# Side-chain choices in a nanobody against a response regulator

The target, a response regulator from Calditrichota or possibly one domain of it: MSKVNMAKILIIDDVEVARNTMKRMLERKGHTILEAENGKKGIKIVEQEDLNLVITDIIMPDMEGIETIRKLVKMKPGLPIIAVTASTDSPYLQMALKFGAVCGLFKPFKQAELLNVVEKALNHK

The starting binder, a 121-residue nanobody: QVQLVESGGGLVQAGGSLRLSCAASGFTGEIVSMHWYRQAPGKEREWVAAIYSVGGSTHYADSVKGRFTISRDNAKNTVYLQMNSLKPEDTAVYYCNVRVLEGELYIKSYWGQGTQVTVSA

Computed backbone of the complex, before any changes:
């Protein structure tokens, strides 16, 4: 039987509090969480690890999250990507979806919203 | 109503070629990507190839790289999969998957009913 309950998930976000919040929420459901503080470090982890999902903020200092999504799609075309942003950045989220993210999520979010989006993304196949 | 019309499947000898087509209509949003998946008997559905509307980029599963080519006709909203050098391992039902931006936050997936590809030794 499928064991999607125990997914390996990469969180890319330059804000430590946001990463820790998401990490705690997802670890409580049995997921293994890897972290990167920017897109460049996230790309390196994707090269080295077999991941089931990437959650990335789309506004980051070193590499825009949109460009990170484009690179991830080229590297791992079947890897689902969730794009996260503040509500005031709505046009960027639609752009992220056009470049290959499968779901979007606005900050701030409740645990139920994060878990629902993660489940949708993991079952996107 | 969204409709996906698949065609081009059939029986072919190993080493042969087939071209699959999938025409999409009735959608209300912007098509962002078009994909092919396949499912062999007793196995899970697996992703095969994708083409994205922005930039026209194409992507392939390792098992088909160099043998399959995905393309699309934007005017007809039709995606194609040219399958060359076919192997018995390519035998599967091939599904068209069209992804549409139908709101602010979600990509909606639409699936065809599938077309059988059978590759004989």
């Amino acid at each position: 039987m499928s064991k999607v309950n125990m997914a390996k998930i990469l969180i890319i976000d330059d804000v430590e509090v946001a990463r820790n919040t998401m990490k705690r929420m997802l670890e409580r459901k049995g997921h293994t969480i890897l972290e990167a503080e920017n897109g460049k470090k996230g790309i390196k982890i994707v090269e080295q690890e077999d991941l089931n999902l990437v959650i990335t903020d789309i506004i980051m200092p070193d590499m825009e999250g949109i460009e990170t999504i484009r690179k991830l799609v080229k590297m791992k075309p079947g890897l689902p990507i969730i794009a996260v942003t503040a509500s005031t950045d709505s046009p960027y989220l639609q752009m992220a979806l056009k470049f290959g993210a499968v779901c979007g999520l606005f900050k701030p979010f409740k645990q139920a919203e994060l878990l629902n989006v993660v489940e949708k993304a993991l079952n996107h196949k | 109503q969204v409709q996906l019309v698949e065609s081009g499947g059939g029986l072919v000898q190993a080493g042969g070629s087939l071209r699959l087509s999938c025409a999409a209509s009735g959608f209300t949003g912007e098509i962002v990507s078009m994909h092919w998946y396949r499912q062999a008997p007793g196995k899970e559905r697996e992703w095969v190839a994708a083409i994205y509307s922005v930039g026209g980029s194409t992507h392939y599963a390792d098992s088909v790289k160099g043998r399959f080519t995905i393309s699309r006709d934007n005017a007809k909203n039709t995606v194609y999969l040219q399958m060359n050098s076919l192997k018995p391992e390519d035998t599967a039902v091939y599904y068209c998957n069209v992804r549409v931006l139908e709101g602010e936050l979600y990509i909606k997936s639409y699936w065809g009913q599938g077309t059988q590809v059978t590759v004989s030794a």

Numbering is sequential along each chain, with no antibody scheme applied. The site on the target includes helical residues such as V73, L93, L97, K98 and F99, a strand carrying C103, G104 and F106, and loop residues such as G100, V102 and H124. The nanobody meets it with all three CDR loops and part of its framework.

Every structure and binding effect described here is computed rather than measured. Each variant is built on and compared with the baseline, the best design up to that point. Substitutions are always in the binder.

## 1. S109->F

S109->F greatly improves predicted binding. The original CDR3 serine only grazes target H124, whereas phenylalanine lies against both H124 and V102. The broad ring probably covers nonpolar surface that serine is too small to reach, outweighing the loss of packing between binder R99 and target H124. This variant becomes the baseline.

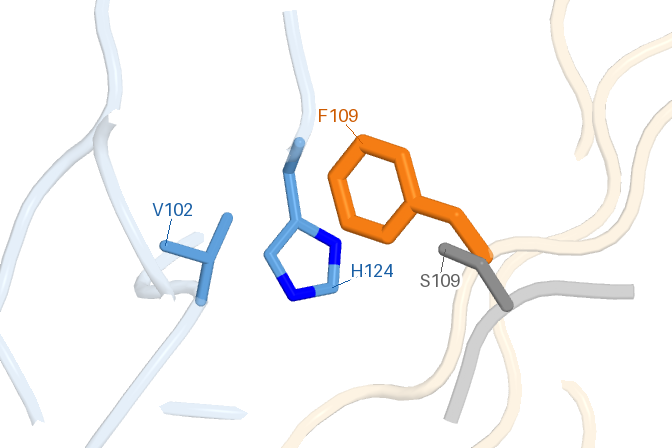
S109->F beside target V102 and H124, with the old side chain in gray, the new one in orange and target residues in blue. Only one of the repeated predictions is pictured each time, with dashes for its possible hydrogen bonds; a bond that most other predictions lack is treated as absent in the text.

## 2. L101->V/Y106->W

With L101->V/Y106->W, the design ranks far lower, and the baseline stays. In CDR3, leucine 101 spans target Q94, L97 and K98, but the shorter valine reaches only L97. Tryptophan keeps the tyrosine's contacts with target C103 and K120 and adds V117. Elsewhere, binder Y52 loses target G100 and binder E104 loses target F106. Reduced reach at 101 is a plausible cause, though the bulkier ring could also contribute.

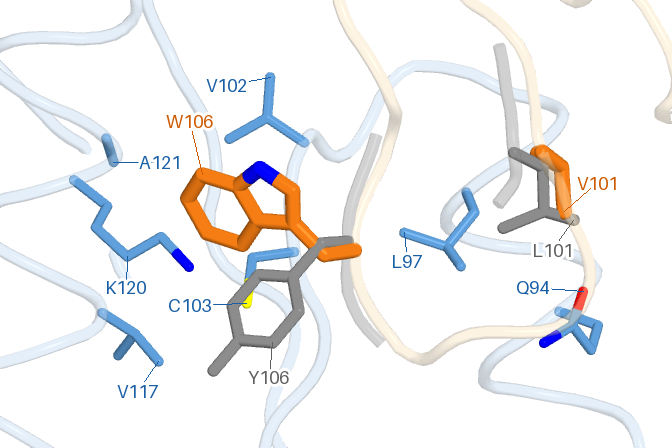
L101->V/Y106->W among target Q94, L97, V102, C103, V117, K120 and A121.

## 3. V32->K

V32->K is a much poorer predicted binder and is set aside. The CDR1 valine rests against target K98, which also forms a salt bridge with binder E30. The variant has no reliable pose, so its contacts are unknown. A long, positive side chain beside another lysine may bring both repulsion and crowding.

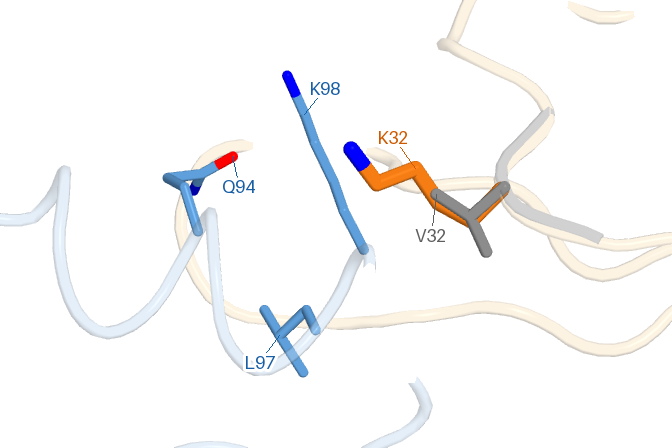
V32->K, laid onto the earlier design's pose, near target Q94, L97 and K98.

## 4. I107->L/F109->L

Predicted binding is reduced by I107->L/F109->L, so neither substitution is kept. In CDR3, isoleucine 107 touches target L97 and V102 and shares a backbone hydrogen bond with V102. Leucine retains only the L97 contact. At 109, leucine holds target H124 but also misses V102. Binder L101 and E104 lose their contacts with target Q94 as well. Releasing V102 may explain the decline, but the two substitutions cannot be judged separately.

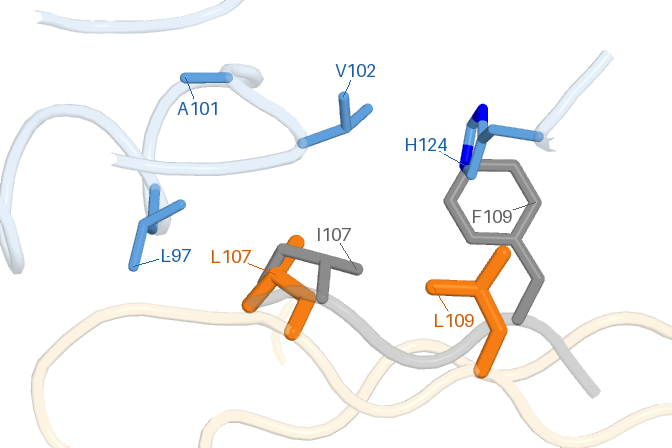
I107->L/F109->L with target L97, A101, V102 and H124.

## 5. I107->Y

I107->Y ranks far below the baseline and is dropped. No dependable pose emerges to replace the isoleucine's packing on target L97 and V102 or its backbone bond to V102. Tyrosine may simply be too large for a place where the two backbones come so close.

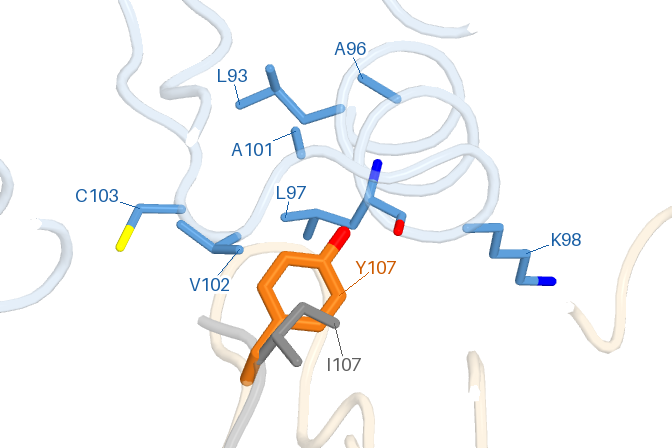
I107->Y, superimposed on the earlier design's pose, among target L93, A96, L97, K98, A101, V102 and C103.

## 6. R99->N/F109->Y

The CDR3 pair R99->N/F109->Y is expected to hurt binding badly, and the baseline is retained. Beforehand, binder R99 only brushes target V102, while F109 sits against V102 and H124. The variant cannot be placed with confidence. The added hydroxyl might fit poorly, or arginine might help shape the loop, but contacts cannot decide between these ideas.

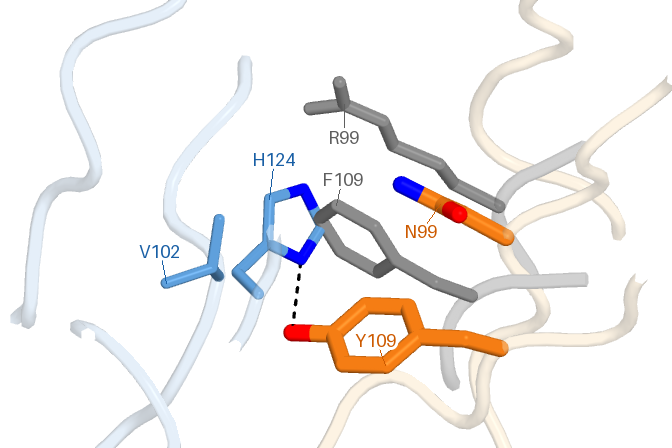
R99->N/F109->Y near target V102 and H124.

## 7. E104->S/L105->V

E104->S/L105->V leaves predicted binding about unchanged and is not adopted. Serine gives up the glutamate's packing on target S90 and F106 but keeps a backbone hydrogen bond to Q94. Valine preserves the leucine's contacts with target G104 and F106, including the backbone bond to G104, and adds L93. This stretch of CDR3 may tolerate smaller side chains while its backbone bonds hold, or a gain and a loss may cancel.

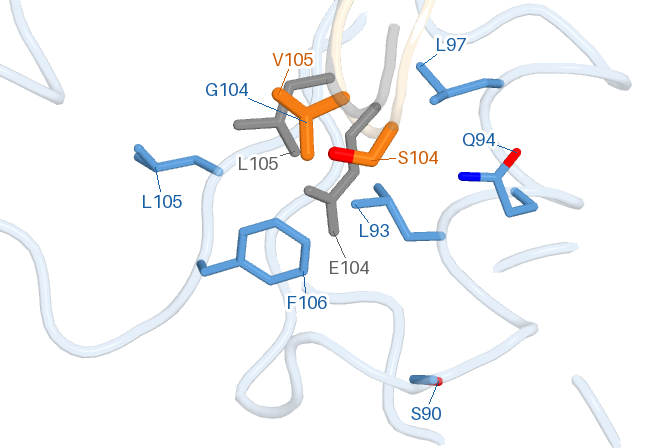
E104->S/L105->V with target S90, L93, Q94, L97, G104, L105 and F106.

## 8. G55->D/L105->T

G55->D/L105->T is a better predicted binder and becomes the baseline, carrying F109 with it. In CDR2, glycine 55 has no steady target contact, and aspartate comes just within reach of target R70 and F99. Threonine 105 keeps the backbone bond to target G104 and the packing on G104 and F106, and adds L93.

Threonine branches at its first side-chain carbon, which suits a strand-like backbone, and aspartate might be attracted to R70. However, valine makes the same contacts at 105 in a variant that gains nothing overall. The contacts therefore do not fully explain the improvement, and neither substitution can take sole credit.

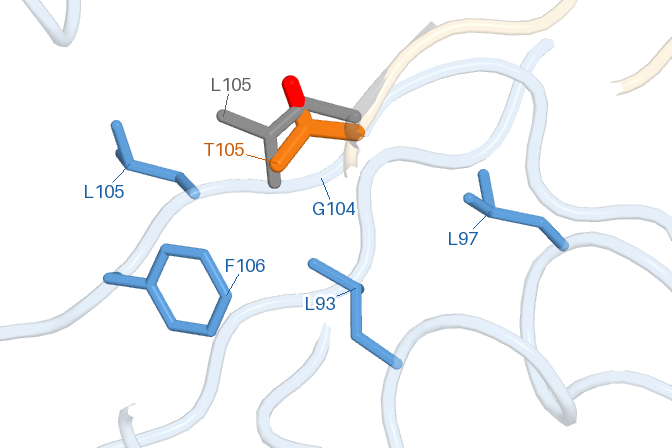
The L105->T substitution with target L93, L97, G104, L105 and F106.

## 9. Y52->L

Y52->L sharply reduces predicted binding, so tyrosine stays. This CDR2 ring stretches across target V73, F99 and G100, while leucine touches only F99. Binder L101 also loses target L97. Hydrophobicity alone seems insufficient here: a flat ring can probably lie close to glycine and span the neighboring residues in a way leucine cannot.

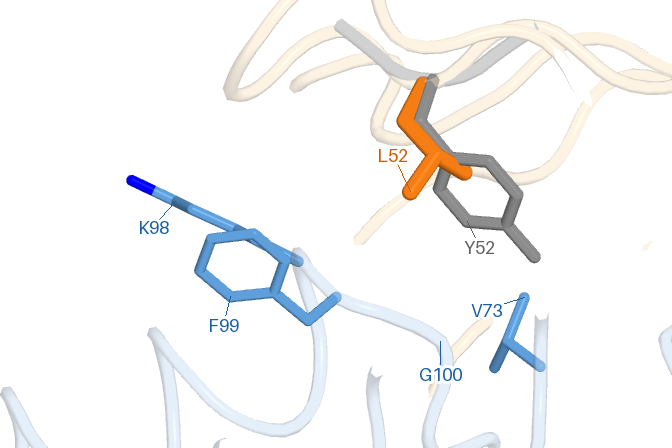
Y52->L beside target V73, K98, F99 and G100.

## 10. Y106->I/F109->M

Y106->I/F109->M is inferior by the score and is not carried forward. Where tyrosine lies against target C103 and K120, isoleucine only skims L97 and K120. Methionine retains target H124 but lacks the phenylalanine's contact with V102. Binder D55 settles against target F99, while binder E104 leaves target F106. Both substitutions remove a ring and its packing, so this variant alone cannot show which matters.

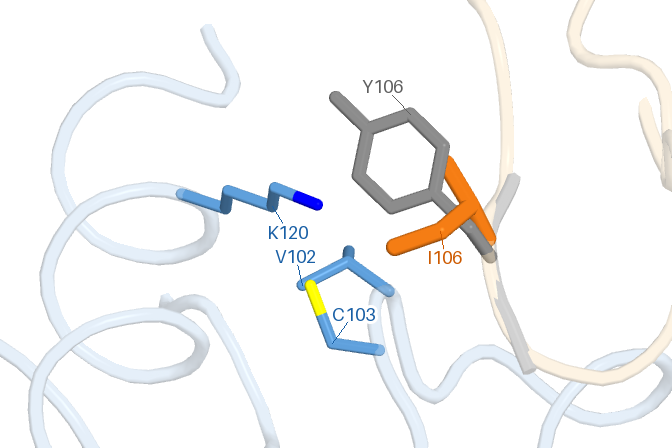
The Y106->I substitution near target V102, C103 and K120.

## 11. V54->I

Predicted binding is essentially unchanged with V54->I, and the baseline keeps valine. Both side chains meet target K98 and F99 from CDR2. The extra carbon seems to fit, but it reaches no new partner.

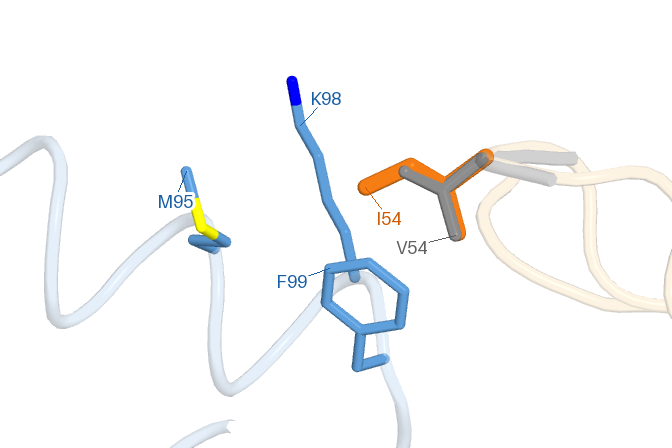
V54->I with target M95, K98 and F99.

## 12. V54->I/I107->V

V54->I/I107->V ranks about level with the baseline, which remains in place. Position 54 again contacts target K98 and F99. Valine 107 preserves the packing on target L97 and V102 and the backbone bond to V102, while binder L101 gains target K98. Since V54->I is neutral alone, valine appears acceptable at 107. It shares isoleucine's branching next to the backbone, a feature that leucine and tyrosine lack.

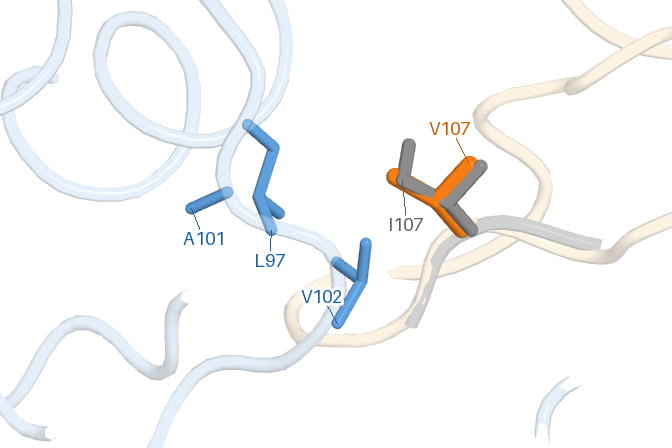
The I107->V substitution beside target L97, A101 and V102.

## 13. Y106->G

Y106->G makes little difference to predicted binding and does not replace the baseline. The tyrosine's packing on target C103 and K120 disappears, leaving only a faint contact with L97. Binder G103 gains a backbone hydrogen bond to target Q94, which may compensate. The ring thus seems dispensable, pointing to F109->M as the likelier problem in variant 10.

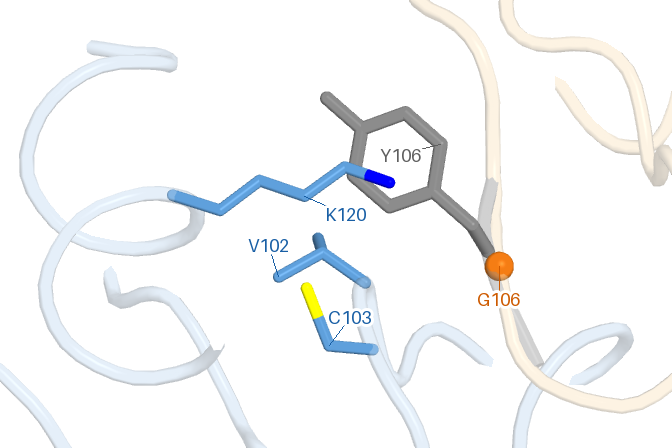
Y106->G near target V102, C103 and K120.

## 14. F109->I

F109->I ranks lower, so phenylalanine is kept. Isoleucine touches target H124 but not V102. Binder I107 gains a backbone hydrogen bond to target H124, and binder E104 loses target F106. This single substitution repeats the pattern seen with leucine and methionine, suggesting that phenylalanine's advantage lies in covering V102 and H124 together.

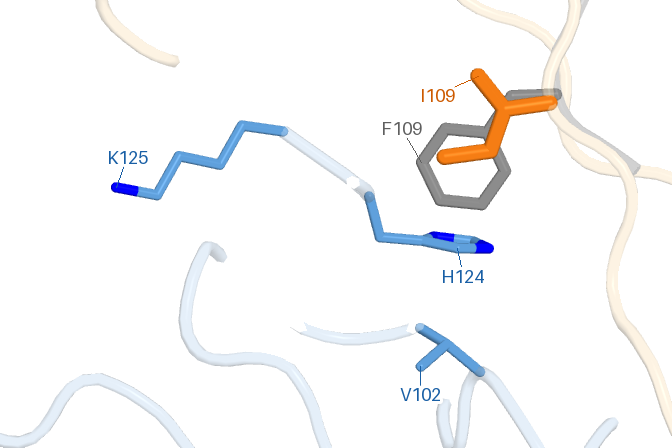
F109->I with target V102, H124 and K125.

## 15. Y52->K/F109->H

Y52->K/F109->H is a far poorer predicted binder and is discarded. The baseline's rings cover target V73, F99 and G100 from position 52, and V102 and H124 from position 109. The variant yields no trustworthy pose. Placing a charge on one largely nonpolar patch and a polar ring on the other is a plausible cause, though their shares are unknown.

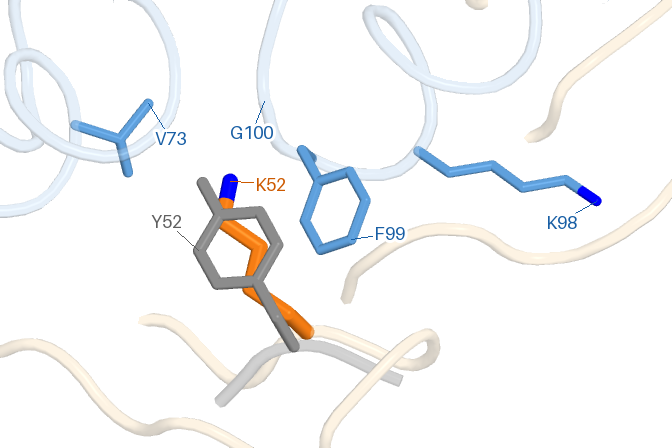
The Y52->K substitution near target V73, K98, F99 and G100.

## What this target wants from a binder

The best design overall is variant 8, which differs from the start by G55->D/L105->T/S109->F. It ranks far above the starting nanobody, and its predicted interface is moderately confident.

Its sequence: QVQLVESGGGLVQAGGSLRLSCAASGFTGEIVSMHWYRQAPGKEREWVAAIYSVDGSTHYADSVKGRFTISRDNAKNTVYLQMNSLKPEDTAVYYCNVRVLEGETYIKFYWGQGTQVTVSA

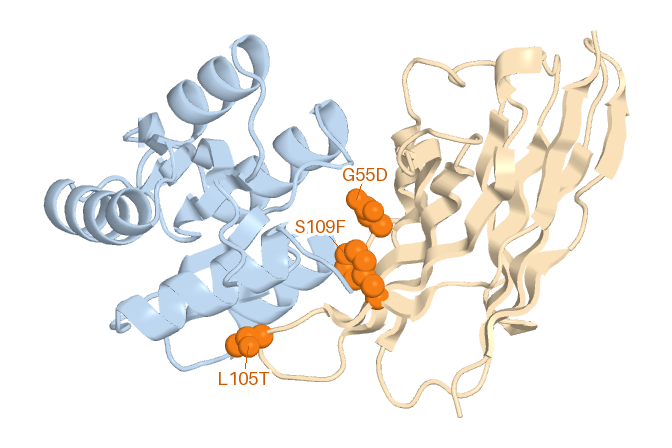
The whole final complex, with the target in pale blue, the binder in pale orange and side chains that differ from the start as orange spheres.

The predictions favor two aromatic anchors on the binder: Y52 across target V73, F99 and G100, and F109 across target V102 and H124. Between them, CDR3 forms backbone bonds from position 105 to target G104 and from 107 to target V102. Isoleucine or valine suits 107, and threonine at 105 is favored in combination with D55.

Around target K98, the predictions support keeping binder V32 and the E30 salt bridge, with valine or isoleucine at 54. Binder L101 is best left against target L97, although its replacement is tested only in a pair. Position 106 can lose its side chain at little predicted cost, and 104 may be similarly forgiving.

The changes to avoid are lysine at binder position 32, a large ring at 107, and aliphatic replacements for either aromatic anchor. More polar residues at 52 and 109 also fare poorly in the predictions, though they appear only in paired substitutions.